A nanobody against a DUF4352 domain-containing protein

A tyrosine on one of the target's strands sat against two of the nanobody's binding loops, in a site that also included a pair of adjacent histidines. The target was a DUF4352 domain-containing protein from Bacillaceae.

Target sequence: MALKKYNSSNKEKKLTMEVHHFIKDNKVYIECIVTPDFQFNKGTTKKEGKGYLEVYNNGKKLDEFTSGAFILTNLPKGKNKIDIMLKYNDKSDYGLVKSFTVELD

Starting nanobody: QVKLEESGGGLVQAGGSLRLSCAASGSISSIIIVGWFRQAPGKEREFVADIFWGANGTYYADSVKGRFTIYRDNYKNTVYLQMNSLKPEDTAVYYCNAGIRDTNIEYWGQGTQVTVSS

Folding the sequences together gives this model.
């Protein structure tokens, strides 16, 4: 999947996404907070203010999460570029992506 | 810097309950996750439970699921571990740990003793 840069420019929703991580024992702890009035959920239909996360490692889809707090395990040693993309439940894009790089031993 | 102070340990009979507290001070806005770990004499330190500071996420070791509950008081900078249905094998020094966002830096408290008599 080709990743695109997105701005937090959806003015009607005014959603913003903040991502932080922490590294311990070669695991990457991720906290993703989407505001205002956003709710992570499981479903198949597009609803404003609802959705999930797609997570990519070095350009390859790693997993999907229906929570803003999760742990990435079994990542390869070395440089890992993590991309976190906010999605509607019908798999269309909100247009919010955050990225960071971690070095794992 | 973050300082962590544990409290609430003590002696309790099997089947009883205790609530541990971990009060955080200092640069608390930098915390991403707080956890409890424990170490019994002659054993390795083991994970008990984690809670994310901002998002709503908790993780538990299999040995404590259903008996222990980790939660945060949003009004205070304190994380609690409610320990119910305590067993002698829960006897250990319990340590609070905080991970710092966007790093691999962590801080530890000094520990609080929990002793469960049979």
């Amino acid at each position: 999947m080709a990743l695109k840069k997105y701005n937090s420019s959806n003015k009607e929703k005014k959603l913003t996404m903040e991502v932080h991580h922490f590294i311990k024992d070669n695991k990457v702890y991720i906290e993703c907070i989407v505001t205002p009035d956003f709710q992570f959920n499981k479903g198949t239909t597009k609803k404003e203010g609802k959705g999930y996360l797609e997570v990519y490692n070095n350009g390859k889809k790693l997993d999907e999460f229906t929570s803003g707090a999760f742990i990435l395990t079994n990542l390869p040693k070395g440089k890992n570029k993590i991309d976190i993309m906010l999605k509607y439940n019908d798999k269309s894009d909100y247009g919010l992506v955050k990225s960071f790089t971690v070095e794992l031993d | 810097q973050v300082k962590l102070e544990e409290s609430g340990g003590g002696l309790v009979q099997a089947g009883g309950s205790l609530r541990l507290s971990c009060a955080a001070s200092g640069s608390i806005s930098s915390i991403i996750i707080v956890g409890w770990f424990r170490q019994a004499p002659g054993k390795e330190r083991e994970f008990v439970a984690d809670i994310f500071w901002g998002a709503n996420g908790t993780y538990y070791a299999d040995s404590v699921k259903g008996r222990f509950t980790i939660y945060r008081d949003n009004y205070k900078n304190t994380v609690y571990l409610q320990m119910n249905s305590l067993k002698p094998e829960d006897t250990a020094v319990y340590y609070c740990n905080a991970g710092i966002r966007d790093t691999n830096i962590e801080y530890w408290g000094q520990g609080t003793q929990v002793t469960v008599s049979s």

Numbering runs sequentially along each chain and follows no antibody scheme. All structures and binding outcomes here came from computation, with none measured experimentally.

At the start, the binder's CDR1 loop lay against target residues including Phe22 and Tyr29. CDR2 covered Tyr29 through Glu31, Ala69 and Ile71, and CDR3 ran along the stretch from His20 to Lys24. Each trial altered the current lead, meaning the best design up to that point.

Trial 1. Binder isoleucine 32 went to threonine and arginine 101 to leucine. Ile32, in CDR1, had packed against target His20, His21, Phe22 and Glu31, while Arg101, in CDR3, had hydrogen-bonded to His20 and formed a salt bridge with Glu31. Relative to the current lead, the pair was predicted to strongly disfavor complex formation. No reliable pose emerged, and any cost of the smaller side chain could not be separated from that of the lost charge.

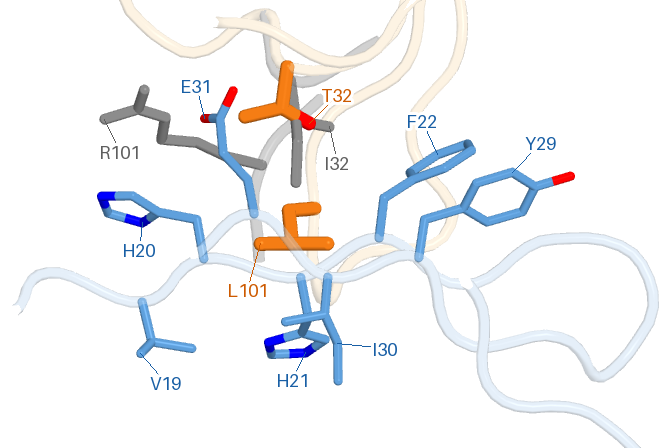
Isoleucine 32 to threonine and arginine 101 to leucine, with old side chains gray, new ones orange and target residues, including His20, Phe22 and Glu31, blue. The close-ups each come from a single predicted structure, whose polar contacts are dashed; a bond that most other predictions lack is treated as absent in the text.

Trial 2. Isoleucine 32 to tyrosine changed only the residue facing target His20 through Phe22 and Glu31. This substitution greatly worsened predicted binding. The binder could not be placed with confidence, perhaps because the spot suited a compact hydrophobic side chain better than a long aromatic one.

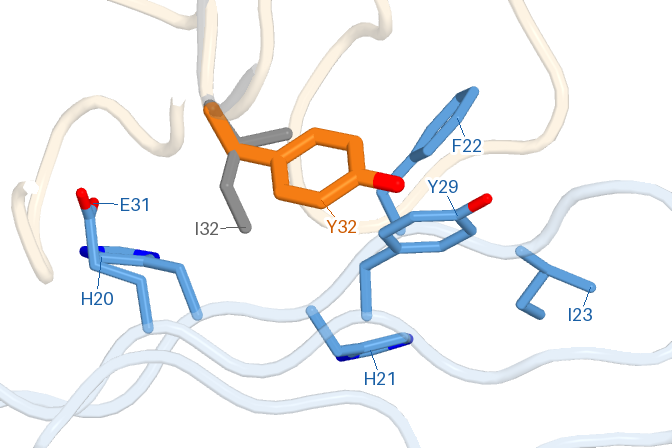
Isoleucine 32 to tyrosine, overlaid on the earlier pose beside target His20, His21, Phe22 and Glu31.

Trial 3. Aspartate 102 to leucine was evaluated in CDR3, where the aspartate had hydrogen-bonded to target His20 and His21 and paired with the His21 backbone. This binder was predicted to bind far more weakly than the current lead. Its pose was uncertain, plausibly because a leucine side chain cannot form hydrogen bonds.

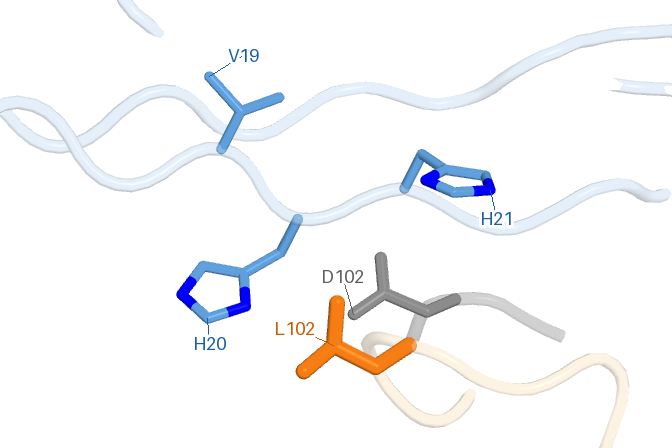
Aspartate 102 to leucine, with target Val19, His20 and His21.

Trial 4. Glycine 57 to proline in CDR2 accompanied asparagine 104 to threonine in CDR3. The glycine had grazed target Ala69, and the asparagine had rested on Ile23. In the prediction, the pair favored complex formation, and both substitutions entered the current lead. Pro57 packed against Ala69, while Thr104 only brushed Phe22. Binder Phe37, Asp50 and Phe52 gained packing on target Lys24, Tyr29 and Ile71, respectively, although binder Gly54 and Ala55 lost their backbone hydrogen bonds to Glu31. Proline may have stiffened the loop while adding nonpolar contact, but neither substitution was tested alone.

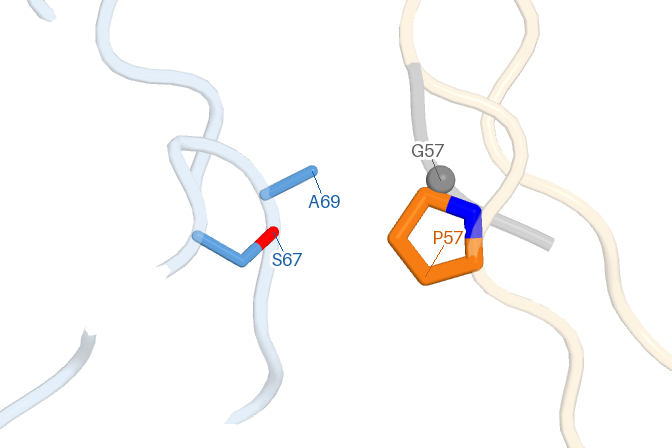
Glycine 57 to proline, with target Ser67 and Ala69.

Trial 5. Aspartate 50 to histidine replaced a CDR2 residue that both packed against and hydrogen-bonded to target Tyr29. The substitution sharply worsened modelled binding. No dependable pose was found, and the ring may have been too bulky or wrongly angled to take over the carboxylate's bond.

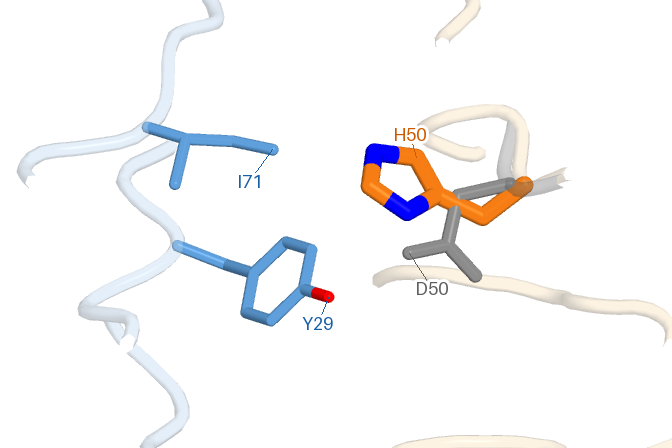
Aspartate 50 to histidine, overlaid on the earlier pose beside target Tyr29 and Ile71.

Trial 6. Phenylalanine 52 to tryptophan enlarged the CDR2 ring lying on target Tyr29, Ile30, Ala69, Phe70 and Ile71. This binder was expected to bind much more weakly than the current lead. Trp52 kept most of that packing but lost Ile71, and binder Arg101 lost its hydrogen bond to His20. The larger ring probably fitted the hydrophobic patch less closely.

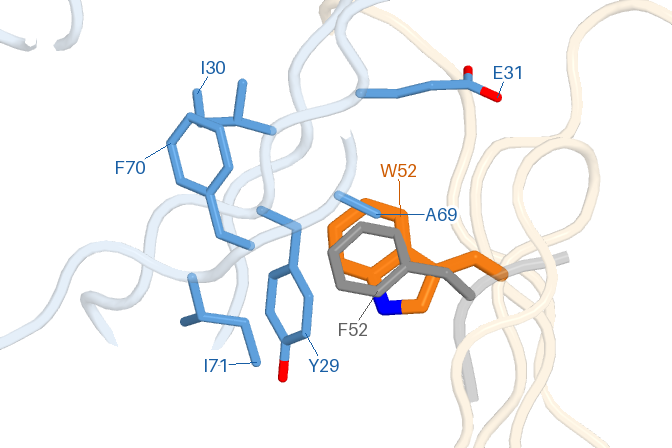
Phenylalanine 52 to tryptophan, with target Tyr29, Ile30, Ala69, Phe70 and Ile71.

Trial 7. Glycine 54 to asparagine added a side chain where CDR2 had lightly touched target Glu31. Relative to the current lead, the substitution was computed to favor complex formation, and it was carried forward. Asn54 still made only glancing contact with Glu31, so the contacts did not explain the gain.

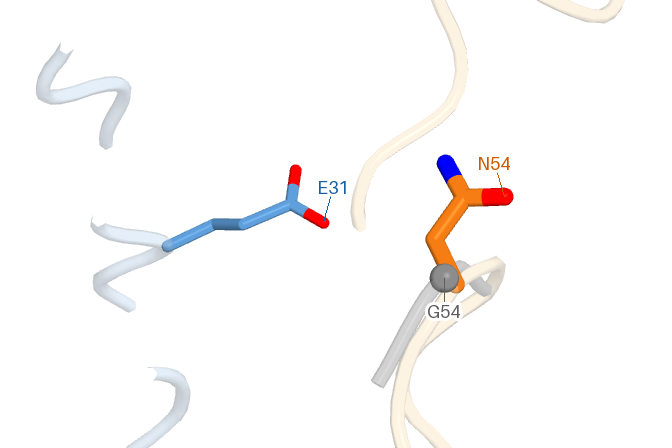
Glycine 54 to asparagine, with target Glu31.

Trial 8. Phenylalanine 52 to arginine came with threonine 104 to proline. The phenylalanine had covered the target's hydrophobic patch around Tyr29 and Ala69, and the threonine had skimmed Phe22. Together the substitutions severely worsened predicted binding. There was no trustworthy pose to inspect. A charge on the nonpolar patch, a constrained CDR3 backbone or both could have been responsible.

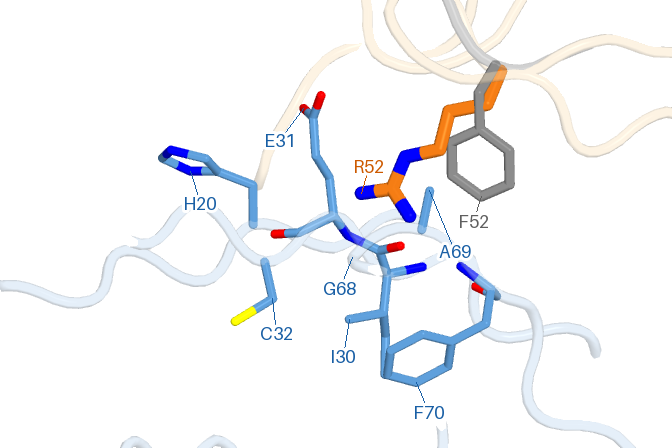
Phenylalanine 52 to arginine, overlaid on the earlier pose near target Ile30, Glu31, Ala69 and Phe70.

Trial 9. Isoleucine 33 to phenylalanine was evaluated in CDR1, where the isoleucine had sat against target Phe22 and Tyr29. Computed binding was far weaker than for the current lead. Phe33 reached the same partners, but the binder shifted, suggesting that the ring did not fit the original arrangement.

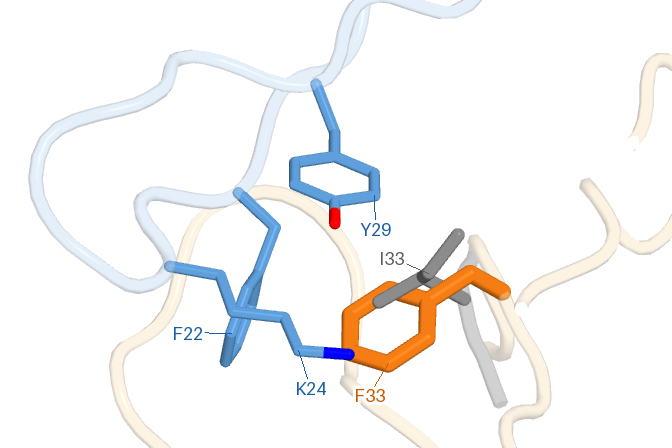
Isoleucine 33 to phenylalanine, with target Phe22, Lys24 and Tyr29.

Trial 10. Aspartate 102 to glycine removed the side chain of a residue bonded to target His20 and the His21 backbone. The substitution was predicted to strongly disfavor complex formation. Only the backbone pairing with His21 survived, implying that the aspartate's side chain contributed substantially.

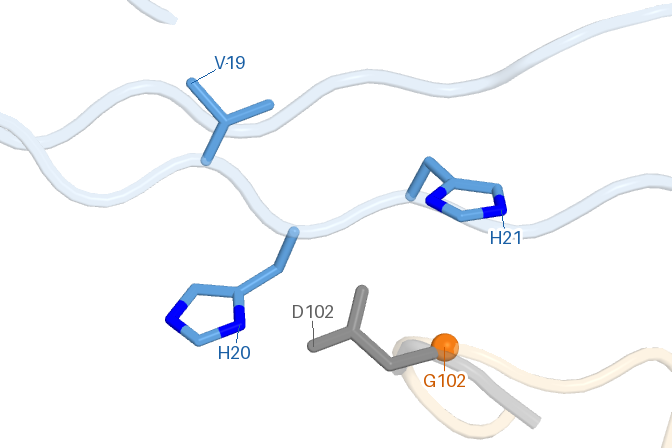
Aspartate 102 to glycine, with target Val19, His20 and His21.

Trial 11. Phenylalanine 52 to leucine was combined with glycine 99 to isoleucine. The ring had spanned target Tyr29, Ile30 and Ala69 through Ile71, while the CDR3 glycine had scarcely met Phe22. The pair made modelled binding much worse. The pose was unresolved, leaving reduced coverage of the patch and crowding in CDR3 as possible causes.

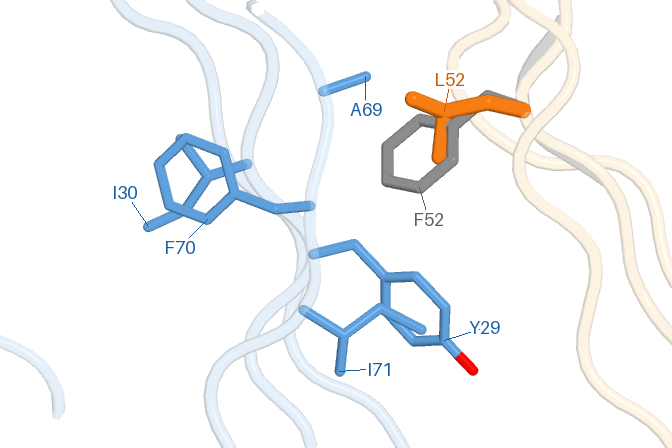
Phenylalanine 52 to leucine, overlaid on the earlier pose beside target Tyr29, Ile30 and Ala69 through Ile71.

Trial 12. Isoleucine 33 went to alanine and aspartate 102 to asparagine. The former had touched target Phe22 and Tyr29, the latter His20 and His21. This binder was predicted to bind far more weakly than the current lead. Ala33 lost Phe22, and Asn102 kept its bonds to the His21 backbone, but neither it nor binder Arg101 hydrogen-bonded to His20. These losses apparently outweighed new contacts from binder Ile32 to Tyr29 and Asn97 to Lys24.

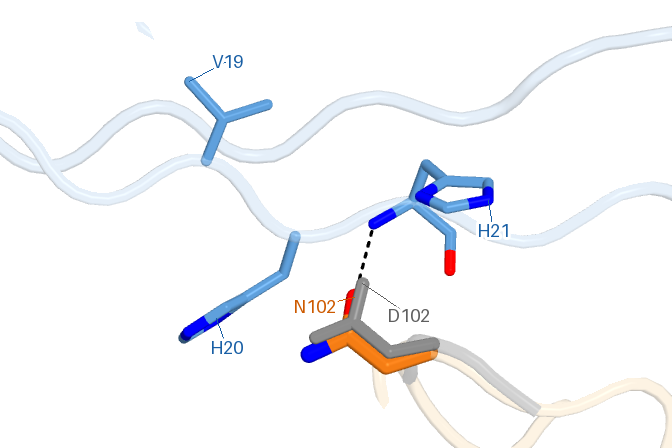
Aspartate 102 to asparagine, with target Val19, His20 and His21.

Trial 13. Arginine 101 to tyrosine and aspartate 102 to glutamine replaced both hydrogen-bond partners of target His20. Relative to the current lead, the pair heavily disfavored complex formation in the model. Both new residues packed against His20 without bonding to it, Gln102 bonded to the backbone of Val19 and His21, and the pose moved. Packing seemed a poor replacement for the bonds to His20, though neither substitution was isolated.

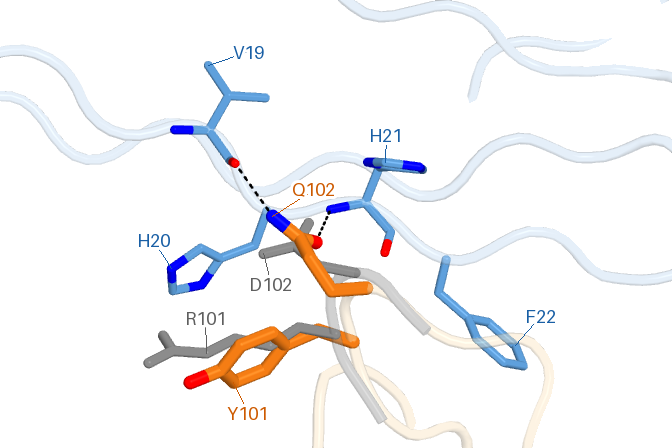
Arginine 101 to tyrosine and aspartate 102 to glutamine, with target Val19 through Phe22.

Trial 14. Isoleucine 100 to alanine shortened a CDR3 residue in marginal contact with target Phe22. It greatly worsened predicted binding. Ala100 grazed His21 and Phe22, and other contacts appeared, including a salt bridge from binder Arg101 to Glu31. The contacts did not account for the loss; the isoleucine may have supported the loop's shape.

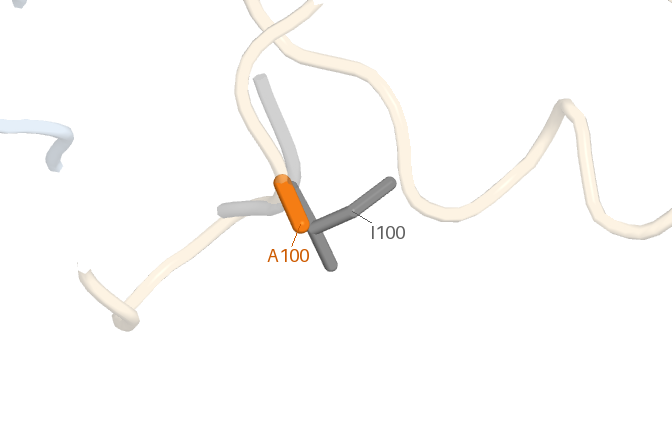
Isoleucine 100 to alanine, with no target residue near enough to be drawn.

Trial 15. Aspartate 102 to methionine was evaluated with threonine 104 to isoleucine. The aspartate had bonded to target His20 and His21, and the threonine had brushed Phe22. Expected binding was much weaker than for the current lead. No convincing pose resulted, echoing leucine at position 102, although Ile104 may also have contributed.

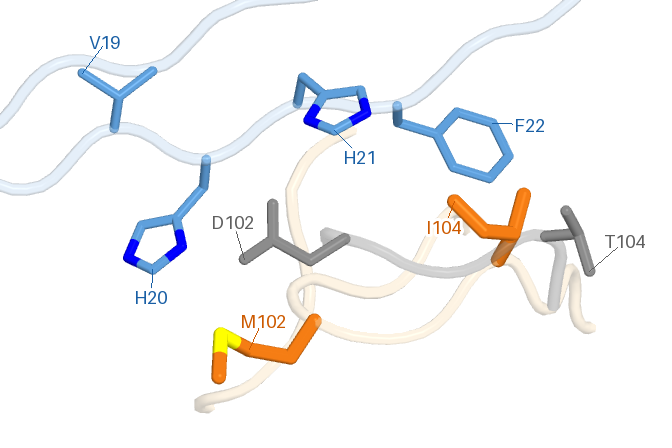
Aspartate 102 to methionine and threonine 104 to isoleucine, overlaid on the earlier pose beside target Val19 through Phe22.

Trial 16. Aspartate 50 to asparagine exchanged the carboxylate bonded to target Tyr29 for a similarly sized amide. The substitution was computed to strongly disfavor complex formation. Asn50 lost the hydrogen bond and only skimmed Tyr29 and Ile71, although binder Glu106 gained packing on Phe22 and Lys24. Together with the histidine result, this suggested that the tyrosine hydroxyl preferred a small, charged acceptor.

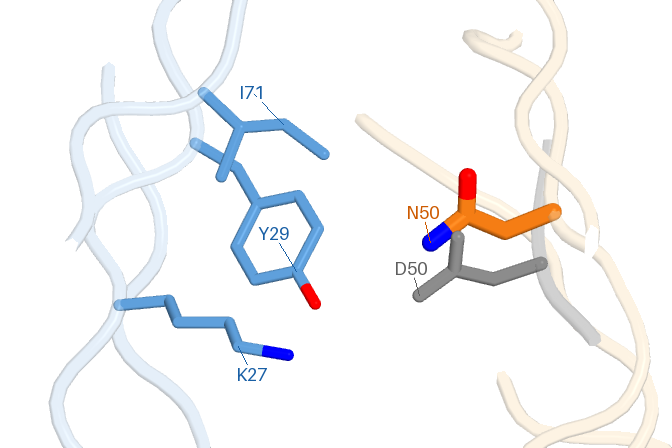
Aspartate 50 to asparagine, with target Lys27, Tyr29 and Ile71.

Trial 17. Aspartate 102 to histidine put a polar ring at the position bonded to target His20 and His21. It made predicted binding far worse. His102 retained packing on His20 and backbone pairing with His21 but lost the side-chain hydrogen bonds, so polarity alone appeared insufficient.

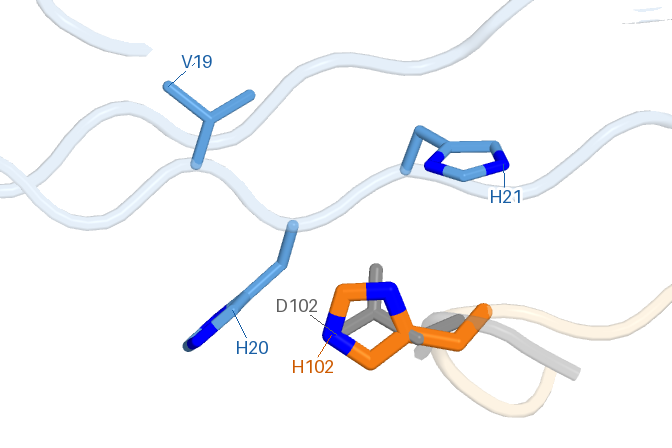
Aspartate 102 to histidine, with target Val19, His20 and His21.

Trial 18. Arginine 101 went to asparagine and isoleucine 105 to serine, both in CDR3. The arginine had packed against and bonded to target His20, while the isoleucine had just reached Phe22. This binder was predicted to bind much more weakly than the current lead. Its placement was unreliable. Asparagine may have been too short to replace arginine, or serine may have unsettled the loop.

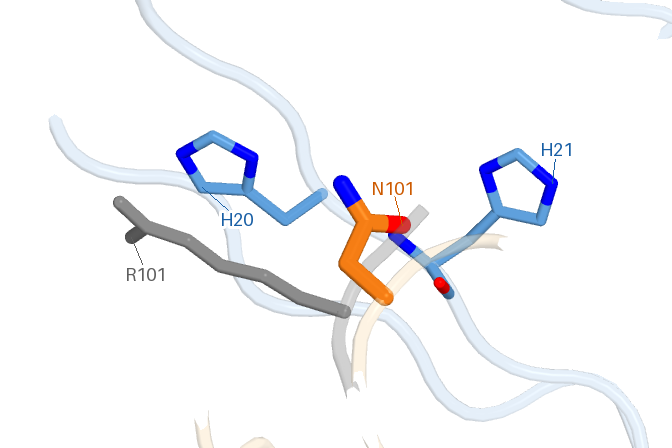
Arginine 101 to asparagine, overlaid on the earlier pose beside target His20 and His21.

The best design overall came from trial 7 and carried glycine 54 to asparagine, glycine 57 to proline and asparagine 104 to threonine. Its interface was confidently modelled, and its predicted binding was far better than that of the starting nanobody.

Final sequence: QVKLEESGGGLVQAGGSLRLSCAASGSISSIIIVGWFRQAPGKEREFVADIFWNANPTYYADSVKGRFTIYRDNYKNTVYLQMNSLKPEDTAVYYCNAGIRDTTIEYWGQGTQVTVSS

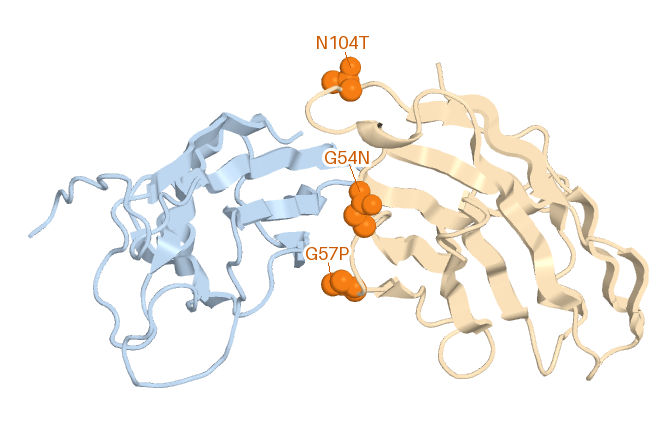
The final complex, with the target pale blue, the binder pale orange and side chains that differ from the start as orange spheres.

The predictions favored closely fitted hydrophobic side chains on the target's strands: binder Ile32 against His20 through Phe22, Ile33 against Phe22 and Tyr29, and Phe52 across Tyr29, Ile30 and Ala69 through Ile71. They also favored charged hydrogen-bond partners, with binder Asp50 at Tyr29, Asp102 at His20 and the His21 backbone, and probably Arg101 at His20, though that arginine was never changed alone. Binder Phe37 and Glu106 met target Lys24, and Tyr59 met Ile71, but these positions went untested.

The predicted gains came from peripheral positions, with Asn54 on its own and Pro57 with Thr104 as a pair. The models argued against larger aromatic side chains at binder positions 32, 33 and 52, against trimming Ile100 despite its slight contact, and against giving up the carboxylate at either 50 or 102.